Shaping a nanobody against a Pseudomonas phosphoenolpyruvate carboxykinase

Our target was phosphoenolpyruvate carboxykinase from Pseudomonas, possibly just one domain of it. The site was a largely helical surface mixing hydrophobic, polar and charged side chains.

Here is the target sequence: MGFNNFSDELAVLEIVRSANFVRPGKLTSGQIYLALIRLQSDVPAAGEFMAMIDELVKEGLLVSAAVLEHDISFPYVQHIVLGVTETGAAVLENLSFQADLFYM

And here is the starting nanobody: QVQLQESGGGLVQAGGSLRLSCAASERTLSDYNVGWFRQGPGKEREFAAAIRWSTGRTYYADSVKGRFTISRDNDKNTVYLQMNSLKPDDTAVYYCAALPLGGPFLYFLLGEELYWGQGTQVTVSS

Co-folded model of the target and the binder:
Amino acid sequence: MGFNNFSDELAVLEIVRSANFVRPGKLTSGQIYLALIRLQSDVPAAGEFMAMIDELVKEGLLVSAAVLEHDISFPYVQHIVLGVTETGAAVLENLSFQADLFYM
Amino acid sequence: QVQLQESGGGLVQAGGSLRLSCAASERTLSDYNVGWFRQGPGKEREFAAAIRWSTGRTYYADSVKGRFTISRDNDKNTVYLQMNSLKPDDTAVYYCAALPLGGPFLYFLLGEELYWGQGTQVTVSS
Repeated sequence: MGFNNFSDELAVLEIVRSANFVRPGKLTSGQIYLALIRLQSDVPAAGEFMAMIDELVKEGLLVSAAVLEHDISFPYVQHIVLGVTETGAAVLENLSFQADLFYM
Repeated sequence: QVQLQESGGGLVQAGGSLRLSCAASERTLSDYNVGWFRQGPGKEREFAAAIRWSTGRTYYADSVKGRFTISRDNDKNTVYLQMNSLKPDDTAVYYCAALPLGGPFLYFLLGEELYWGQGTQVTVSS
């Protein structure tokens, strides 16, 4: 299943922003994916999700500290995400997380 | 900077199809992410579709998903919007928009920092 709207990217930014205040701010791509699954019934396949995280880092919306090599329990290369950048936070601020924005 | 010109608009009966084109001059579209917006009568401009150059991944508004297809032809420096199963509610001015690579793709959702074309009218009669 391919990603065909922006809701997954916005949810990722919010997950990462929210997590920064709970613990020293490190989340693997896999941990973000598990959080997304809990929030939404329709999520990208794991490989597409990992590519989406990589795009958000390259576009300057997420801060990546390192890339974690795959292992037996999770066969995808992952980012270790430290947080949302100023640009990422500005995107969230300019978009209301109200239901009517998701009907655009 | 990049200059965009839409074409292919017109009058079509409900259930019909049209293909819109967005041609660039002064620059190559291979340096941009490209999308389409539309503005219906009395409505605000809204996102319709976009294509992310780096992956070829396409994005659609829920209102057009399954009926519209965005594509690009690098040889012609052109992006297309194939519109099928058209409804009267699809009546709008359609705008092409471009975002330089490296910029945040989510700017298509905000309508910010985009280079805009001049628009082409699509009218769908019942």

Numbering runs sequentially along each chain, rather than by an antibody scheme. Every structure and outcome here was computed, not measured in an assay. Each variant was built on the best design so far, the baseline, and compared with it.

We began with L106Y in the binder's CDR3 loop. The starting nanobody had no reliable placement on the target, so Leu106 had no known partners. The binder bearing L106Y was predicted to engage the target less tightly than the baseline did. It too lacked a settled pose, leaving no contacts to explain the loss.

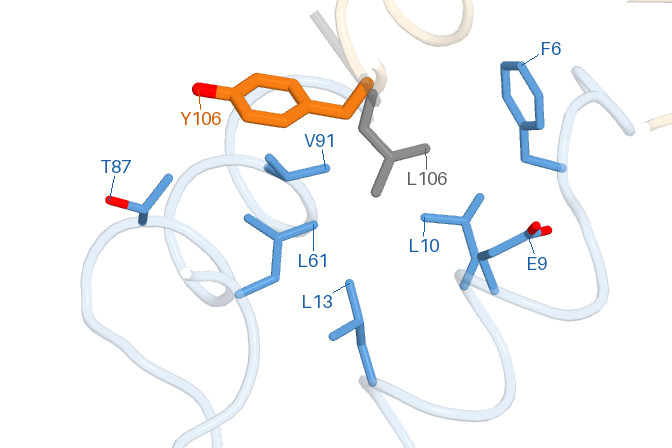
L106Y near target Phe6, Glu9, Leu10 and Val91, with the old side chain gray, the new one orange and target residues blue. Throughout, dashed lines are the polar contacts of just the one model drawn; the text follows the consensus of the predictions, so the two can differ.

Y59L+L109F traded an aromatic for a leucine in CDR2 and did the reverse in CDR3, both at positions without established contacts. This form was predicted to grip the target less tightly. Its placement stayed uncertain, and neither swap could be singled out.

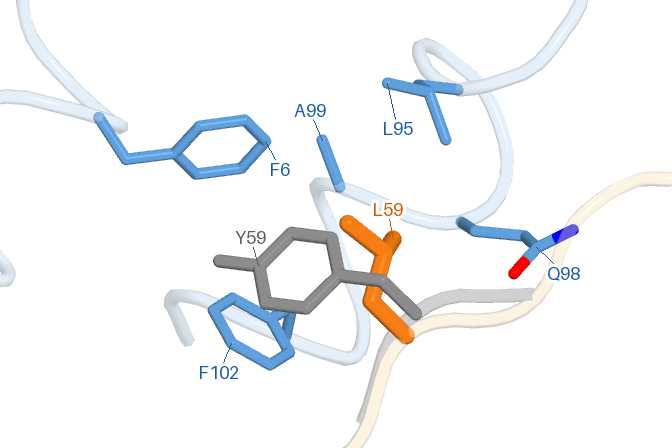
Y59L near target Phe6, Leu95 and Gln98, with the old binder laid onto the new pose.

R57G+G103P removed a charged side chain from CDR2 and put a rigid proline in CDR3, where the old residues' partners were also unknown. Put simply, the pair made the binder stick less tightly in the prediction, and no dependable pose emerged.

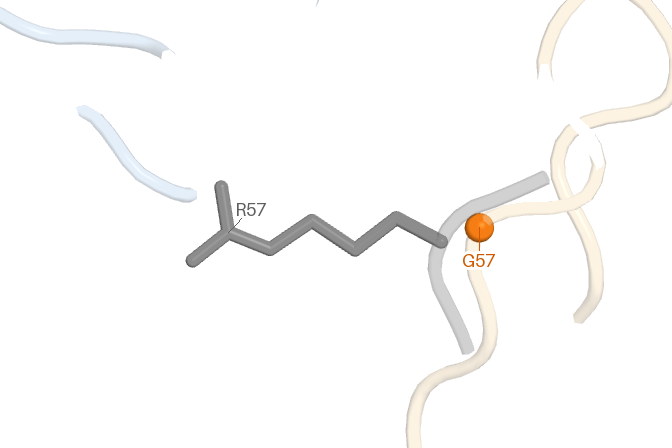
R57G, with the old binder laid onto the new pose and no target residue close enough to draw.

P104F+L109I altered two CDR3 residues, neither yet placed against the target. These swaps were computed to disfavor binding. Without a trustworthy complex, the reason stayed open.

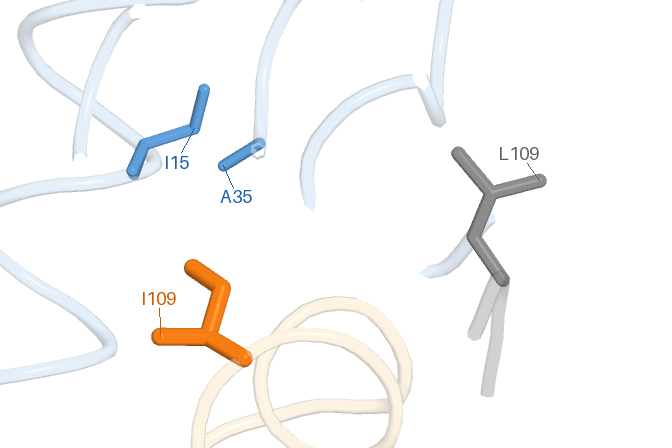
L109I near target Ile15 and Ala35, with the old binder laid onto the new pose.

R52Y+L110E took a positive charge from CDR2 and added a negative one to CDR3, again where no contacts were known. The binder bearing them was predicted to engage less tightly than the baseline, and its position remained unresolved.

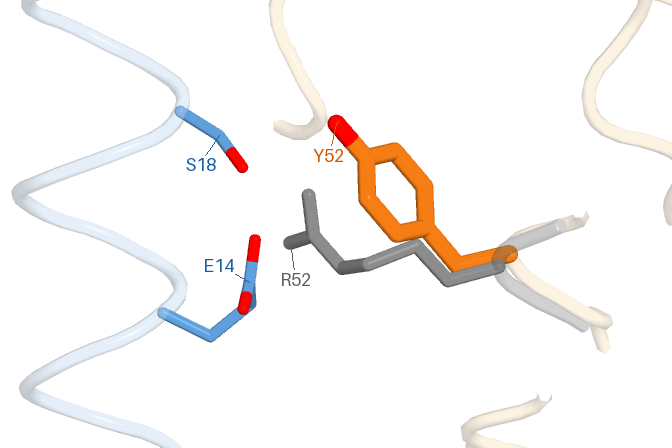
R52Y near target Glu14 and Ser18, with the old binder laid onto the new pose.

R57N+Y59N+P104K put asparagines in CDR2 and a lysine in CDR3, replacing residues with no assigned partners. This form was expected to grip less tightly, and it offered no credible pose either. The starting sequence was still the baseline.

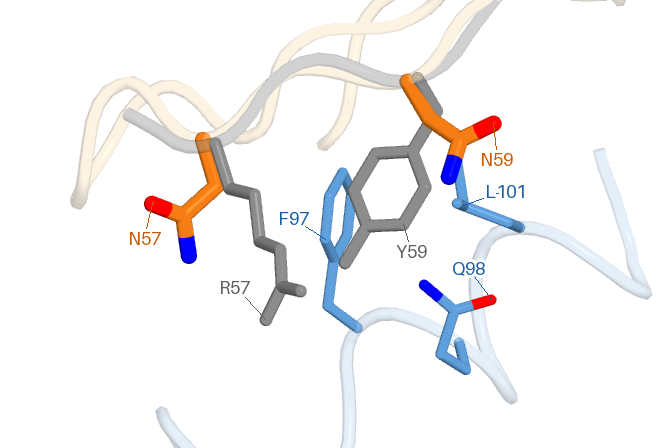
Y59N and R57N near target Phe97, Gln98 and Leu101, with the old binder laid onto the new pose.

G103R replaced a CDR3 glycine, which had no defined contact, with a long, positive side chain. The swap was predicted to make the binder stick more tightly, and it became the baseline. A reliable pose now appeared, although Arg103 only grazed target Glu59. Its charge may have suited this acidic area, or losing glycine may have steadied the loop.

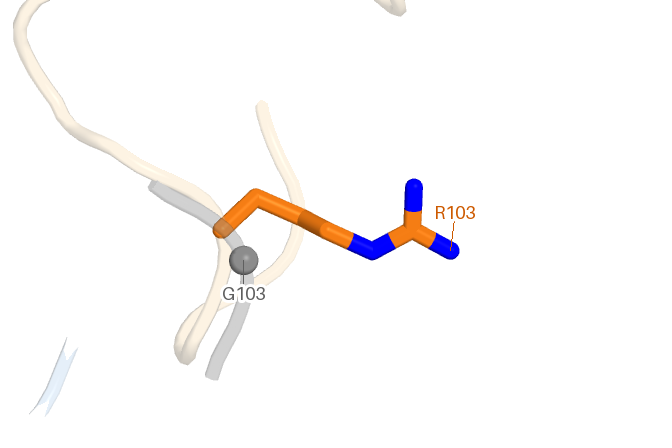
G103R, with no target residue close enough to draw.

F108S removed a CDR3 ring that just brushed target Phe6. It was computed to strongly disfavor binding, and the pose became uncertain. So light a contact hardly explained that; perhaps the ring supported the loop's own shape.

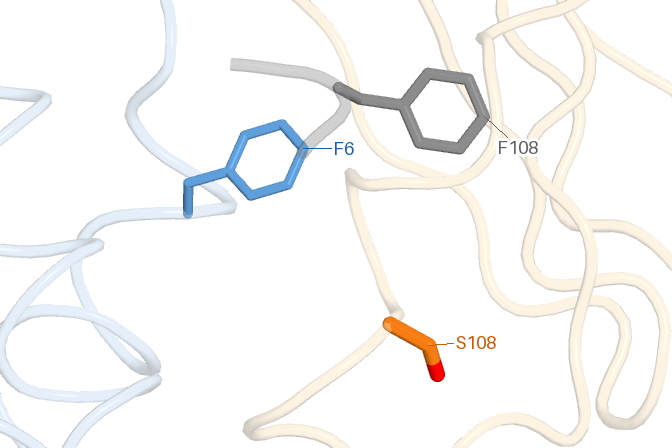
F108S near target Phe6, with the variant laid onto the earlier design's pose.

R57Q+Y107S+L110H changed several contacting residues. Binder Arg57 formed a salt bridge with target Asp8 and lay against Glu48, Tyr107 rested on target Val91, and Leu110 met target Asn94, Leu95 and Gln98. The binder bearing these swaps was predicted to engage far less tightly than the baseline. No firm pose survived. Losing charge pairing and hydrophobic cover together was a plausible cause, though the blame could not be divided.

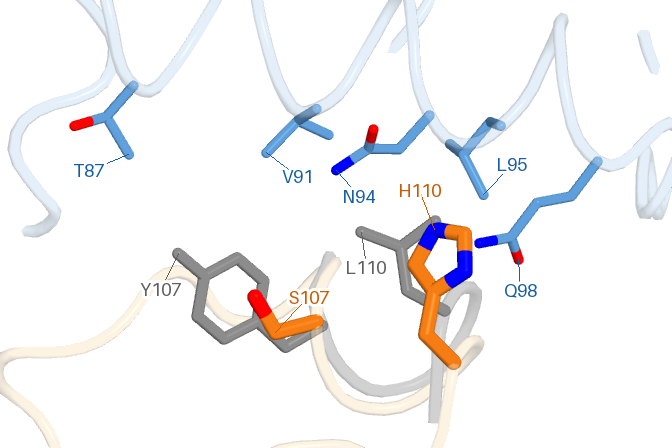
L110H and Y107S near target Val91, Asn94, Leu95 and Gln98.

L106W enlarged the binder leucine that now nestled among target Phe6, Glu9, Leu10 and Val91. This form was predicted to grip far less tightly, and its placement was unreliable. Taken with the earlier tyrosine, this suggested little room for a bulky ring.

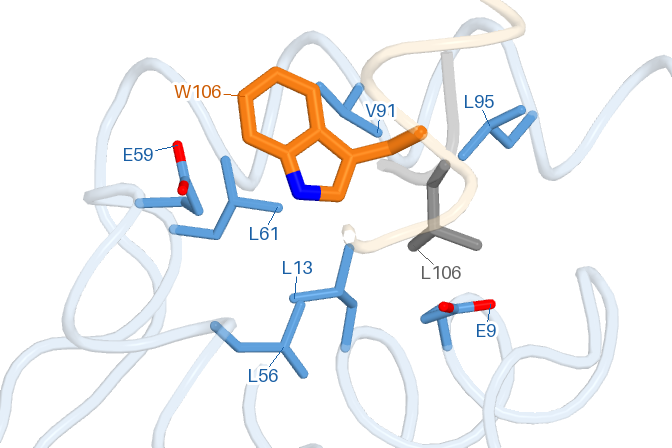
L106W near target Glu9, Leu13, Leu56, Val91 and Leu95.

F105Y added a hydroxyl to binder Phe105, which leaned on target Phe6 while its backbone hydrogen-bonded to target Glu59. In the prediction, this made the binder stick far less tightly. The pose lost its definition, possibly because the hydroxyl was crowded or buried without a partner.

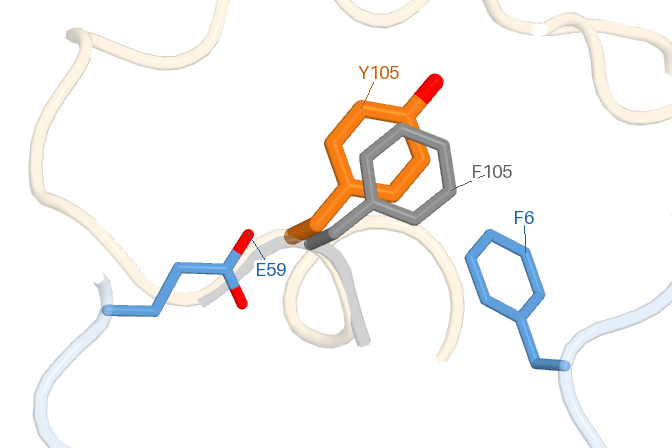
F105Y near target Phe6 and Glu59.

S54R+P100E changed a CDR2 serine that hydrogen-bonded to target Glu55 and a CDR3 proline with no lasting target contact. The pair was computed to strongly favor binding and became the baseline. Arg54 lay along Glu55 and formed a salt bridge with it, Glu100 made no consistent contact, and binder Leu106 lost touch with target Glu9. The new charge pair was an appealing explanation, but neither swap was tried alone.

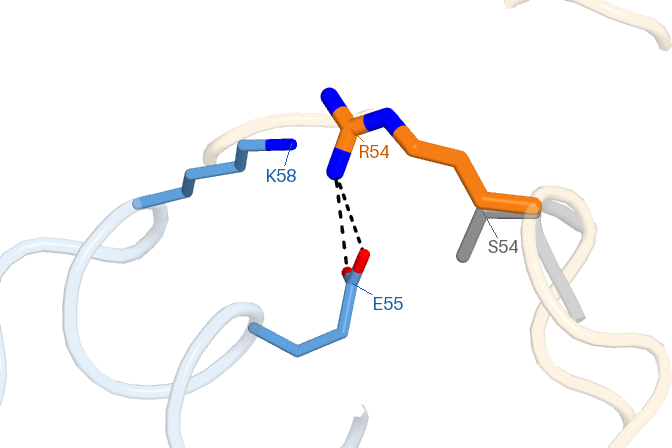
S54R near target Glu55 and Lys58.

R57F replaced a CDR2 arginine that, in this baseline, only skimmed target Glu48 and Met52. The binder bearing R57F was predicted to engage about as tightly as the baseline, and it was not kept. Phe57 settled against target Asn4, Glu48 and Ala51, so the added packing may merely have offset the lost charge.

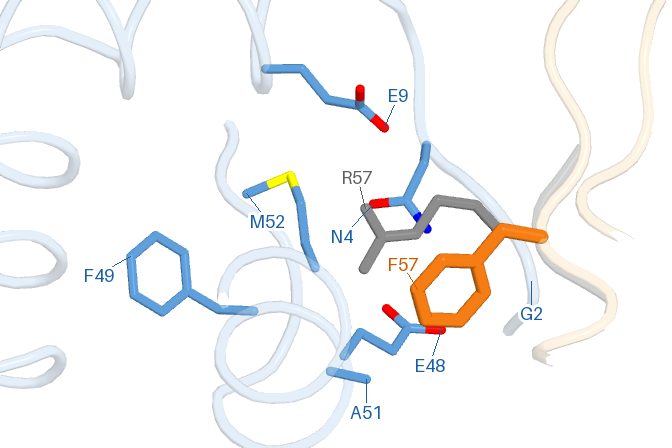
R57F near target Asn4, Glu48, Ala51 and Met52.

L106E put an acid in place of the CDR3 leucine touching target Phe6, Leu10 and Val91. This form was predicted to grip more tightly and became the baseline. Glu106 contacted Phe6, Val91 and Leu95, but sat near the like charges of target Glu9 and Glu59, and binder Tyr107 lost its contact with Val91. A slender chain might fit where rings had not, yet the contacts did not explain why it beat leucine.

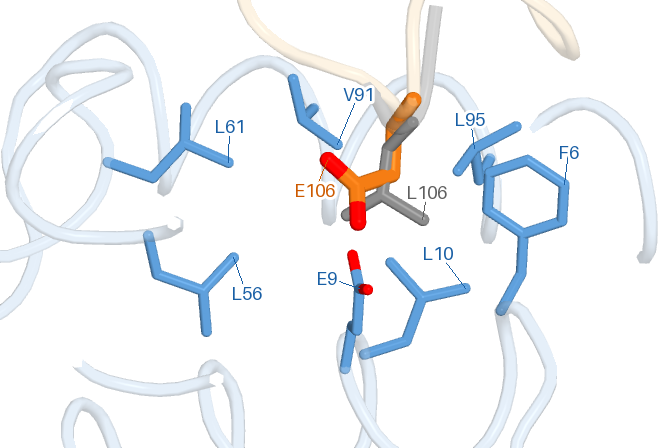
L106E near target Phe6, Glu9, Leu10, Val91 and Leu95.

R57H+Y59F+L109G reached across both loops. Binder Arg57 now made salt bridges with target Asp8 and Glu48. Tyr59 lay on target Asn5, Phe6 and Glu9, hydrogen-bonding to Glu9, while Leu109 covered target Phe6 and Leu95. Together, the swaps were expected to make the binder stick far less tightly, and no clear pose remained. The lost charge, hydroxyl and hydrophobic side chain could each have contributed.

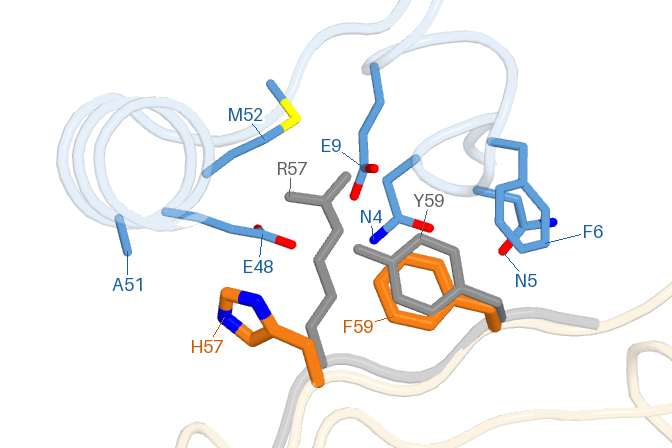
Y59F and R57H near target Asn5, Phe6, Glu9 and Glu48, with the variant laid onto the earlier design's pose.

T58L+L101R replaced a CDR2 threonine that lightly touched target Asn5 and a CDR3 leucine with no persistent target contact. The pair was computed to strongly disfavor binding. Yet the backbone of Leu58 hydrogen-bonded to Asn5, and binder Arg57 gained a salt bridge with target Glu9, while Arg101 found no regular partner. These contacts did not account for the drop.

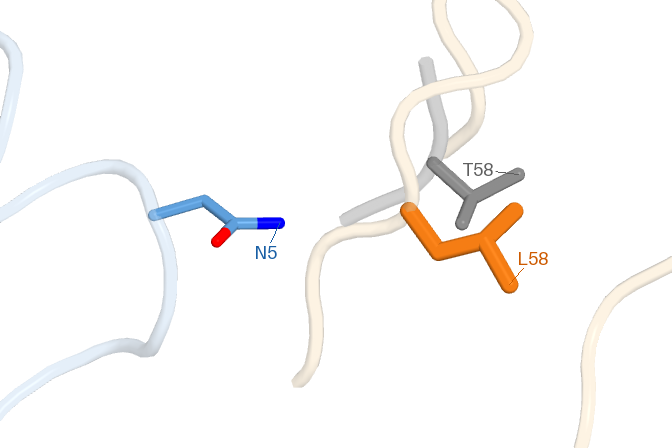
T58L near target Asn5.

T58L alone changed that same threonine at the edge of target Asn5. The binder bearing it was predicted to engage about as tightly as the baseline, which stayed in place. Leu58 held no stable contact, and binder Arg54 stopped packing against target Glu55. This pointed to L101R, alone or in combination, as the previous variant's problem, perhaps through an effect on loop shape.

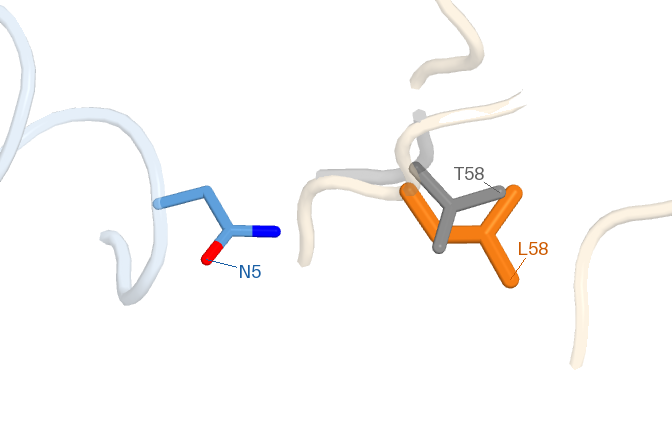
T58L on its own near target Asn5.

R57F+T58L+G111K replaced the arginine paired with target Asp8 and Glu48, the threonine beside target Asn5, and a CDR3 glycine with no sustained contact. This form was predicted to grip more tightly and was carried forward. Phe57 lay across target Glu48, Ala51 and Met52, a reasonable bed for a ring, while Leu58 and Lys111 had no consistent partners. R57F and T58L had each been neutral, though R57F on an older baseline, and G111K was never isolated, so no single swap earned the credit.

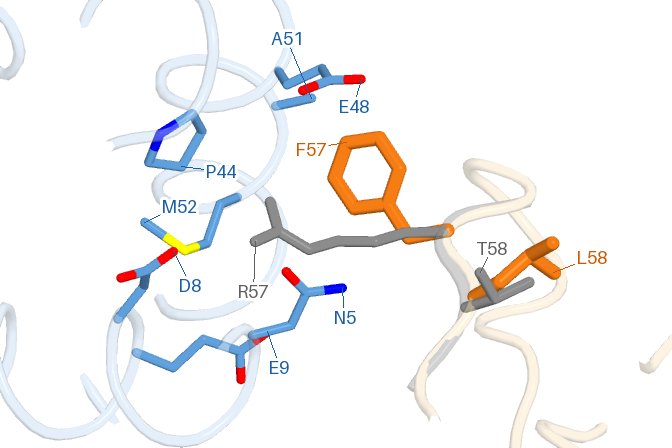
R57F and T58L near target Asn5, Asp8, Glu48, Ala51 and Met52.

That variant was the best overall, carrying S54R+R57F+T58L+P100E+G103R+L106E+G111K. Its predicted binding was far better than the start's, and its modelled interface was well defined.

Here is its sequence: QVQLQESGGGLVQAGGSLRLSCAASERTLSDYNVGWFRQGPGKEREFAAAIRWRTGFLYYADSVKGRFTISRDNDKNTVYLQMNSLKPDDTAVYYCAALELGRPFEYFLLKEELYWGQGTQVTVSS

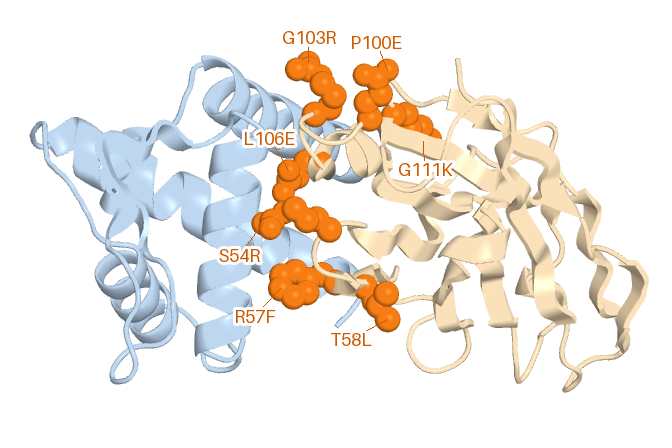
The whole final complex, with the target pale blue, the binder pale orange and side chains that differ from the start as orange spheres.

So what did this target want? The predictions favored hydrophobic cover around target Phe6, supplied by binder Phe47 in the framework, Tyr59, Phe105 and Leu109. That cover extended through binder Pro104 on target Leu61, Tyr107 on Val91, and Leu110 on Asn94 and Leu95.

Alongside it, they favored positive side chains facing the target's acids. Binder Arg52 paired with target Glu9, Glu55 and Glu59, and Arg54 with Asp54 and Glu55, despite the nearby target Lys58. Hydrogen bonds ran from binder Tyr59 to target Glu9, and from the Phe105 backbone to target Glu59. Many of these positions were never varied alone, so their roles rested mainly on the modelled structure.

Elsewhere on the binder, the predictions preferred arginine to glycine at 103 and glutamate to leucine at 106, and accepted arginine or phenylalanine at 57. They argued against large rings at 106, a hydroxyl on Phe105, serine at 108 and probably arginine at 101, and against stripping several contacting side chains at once.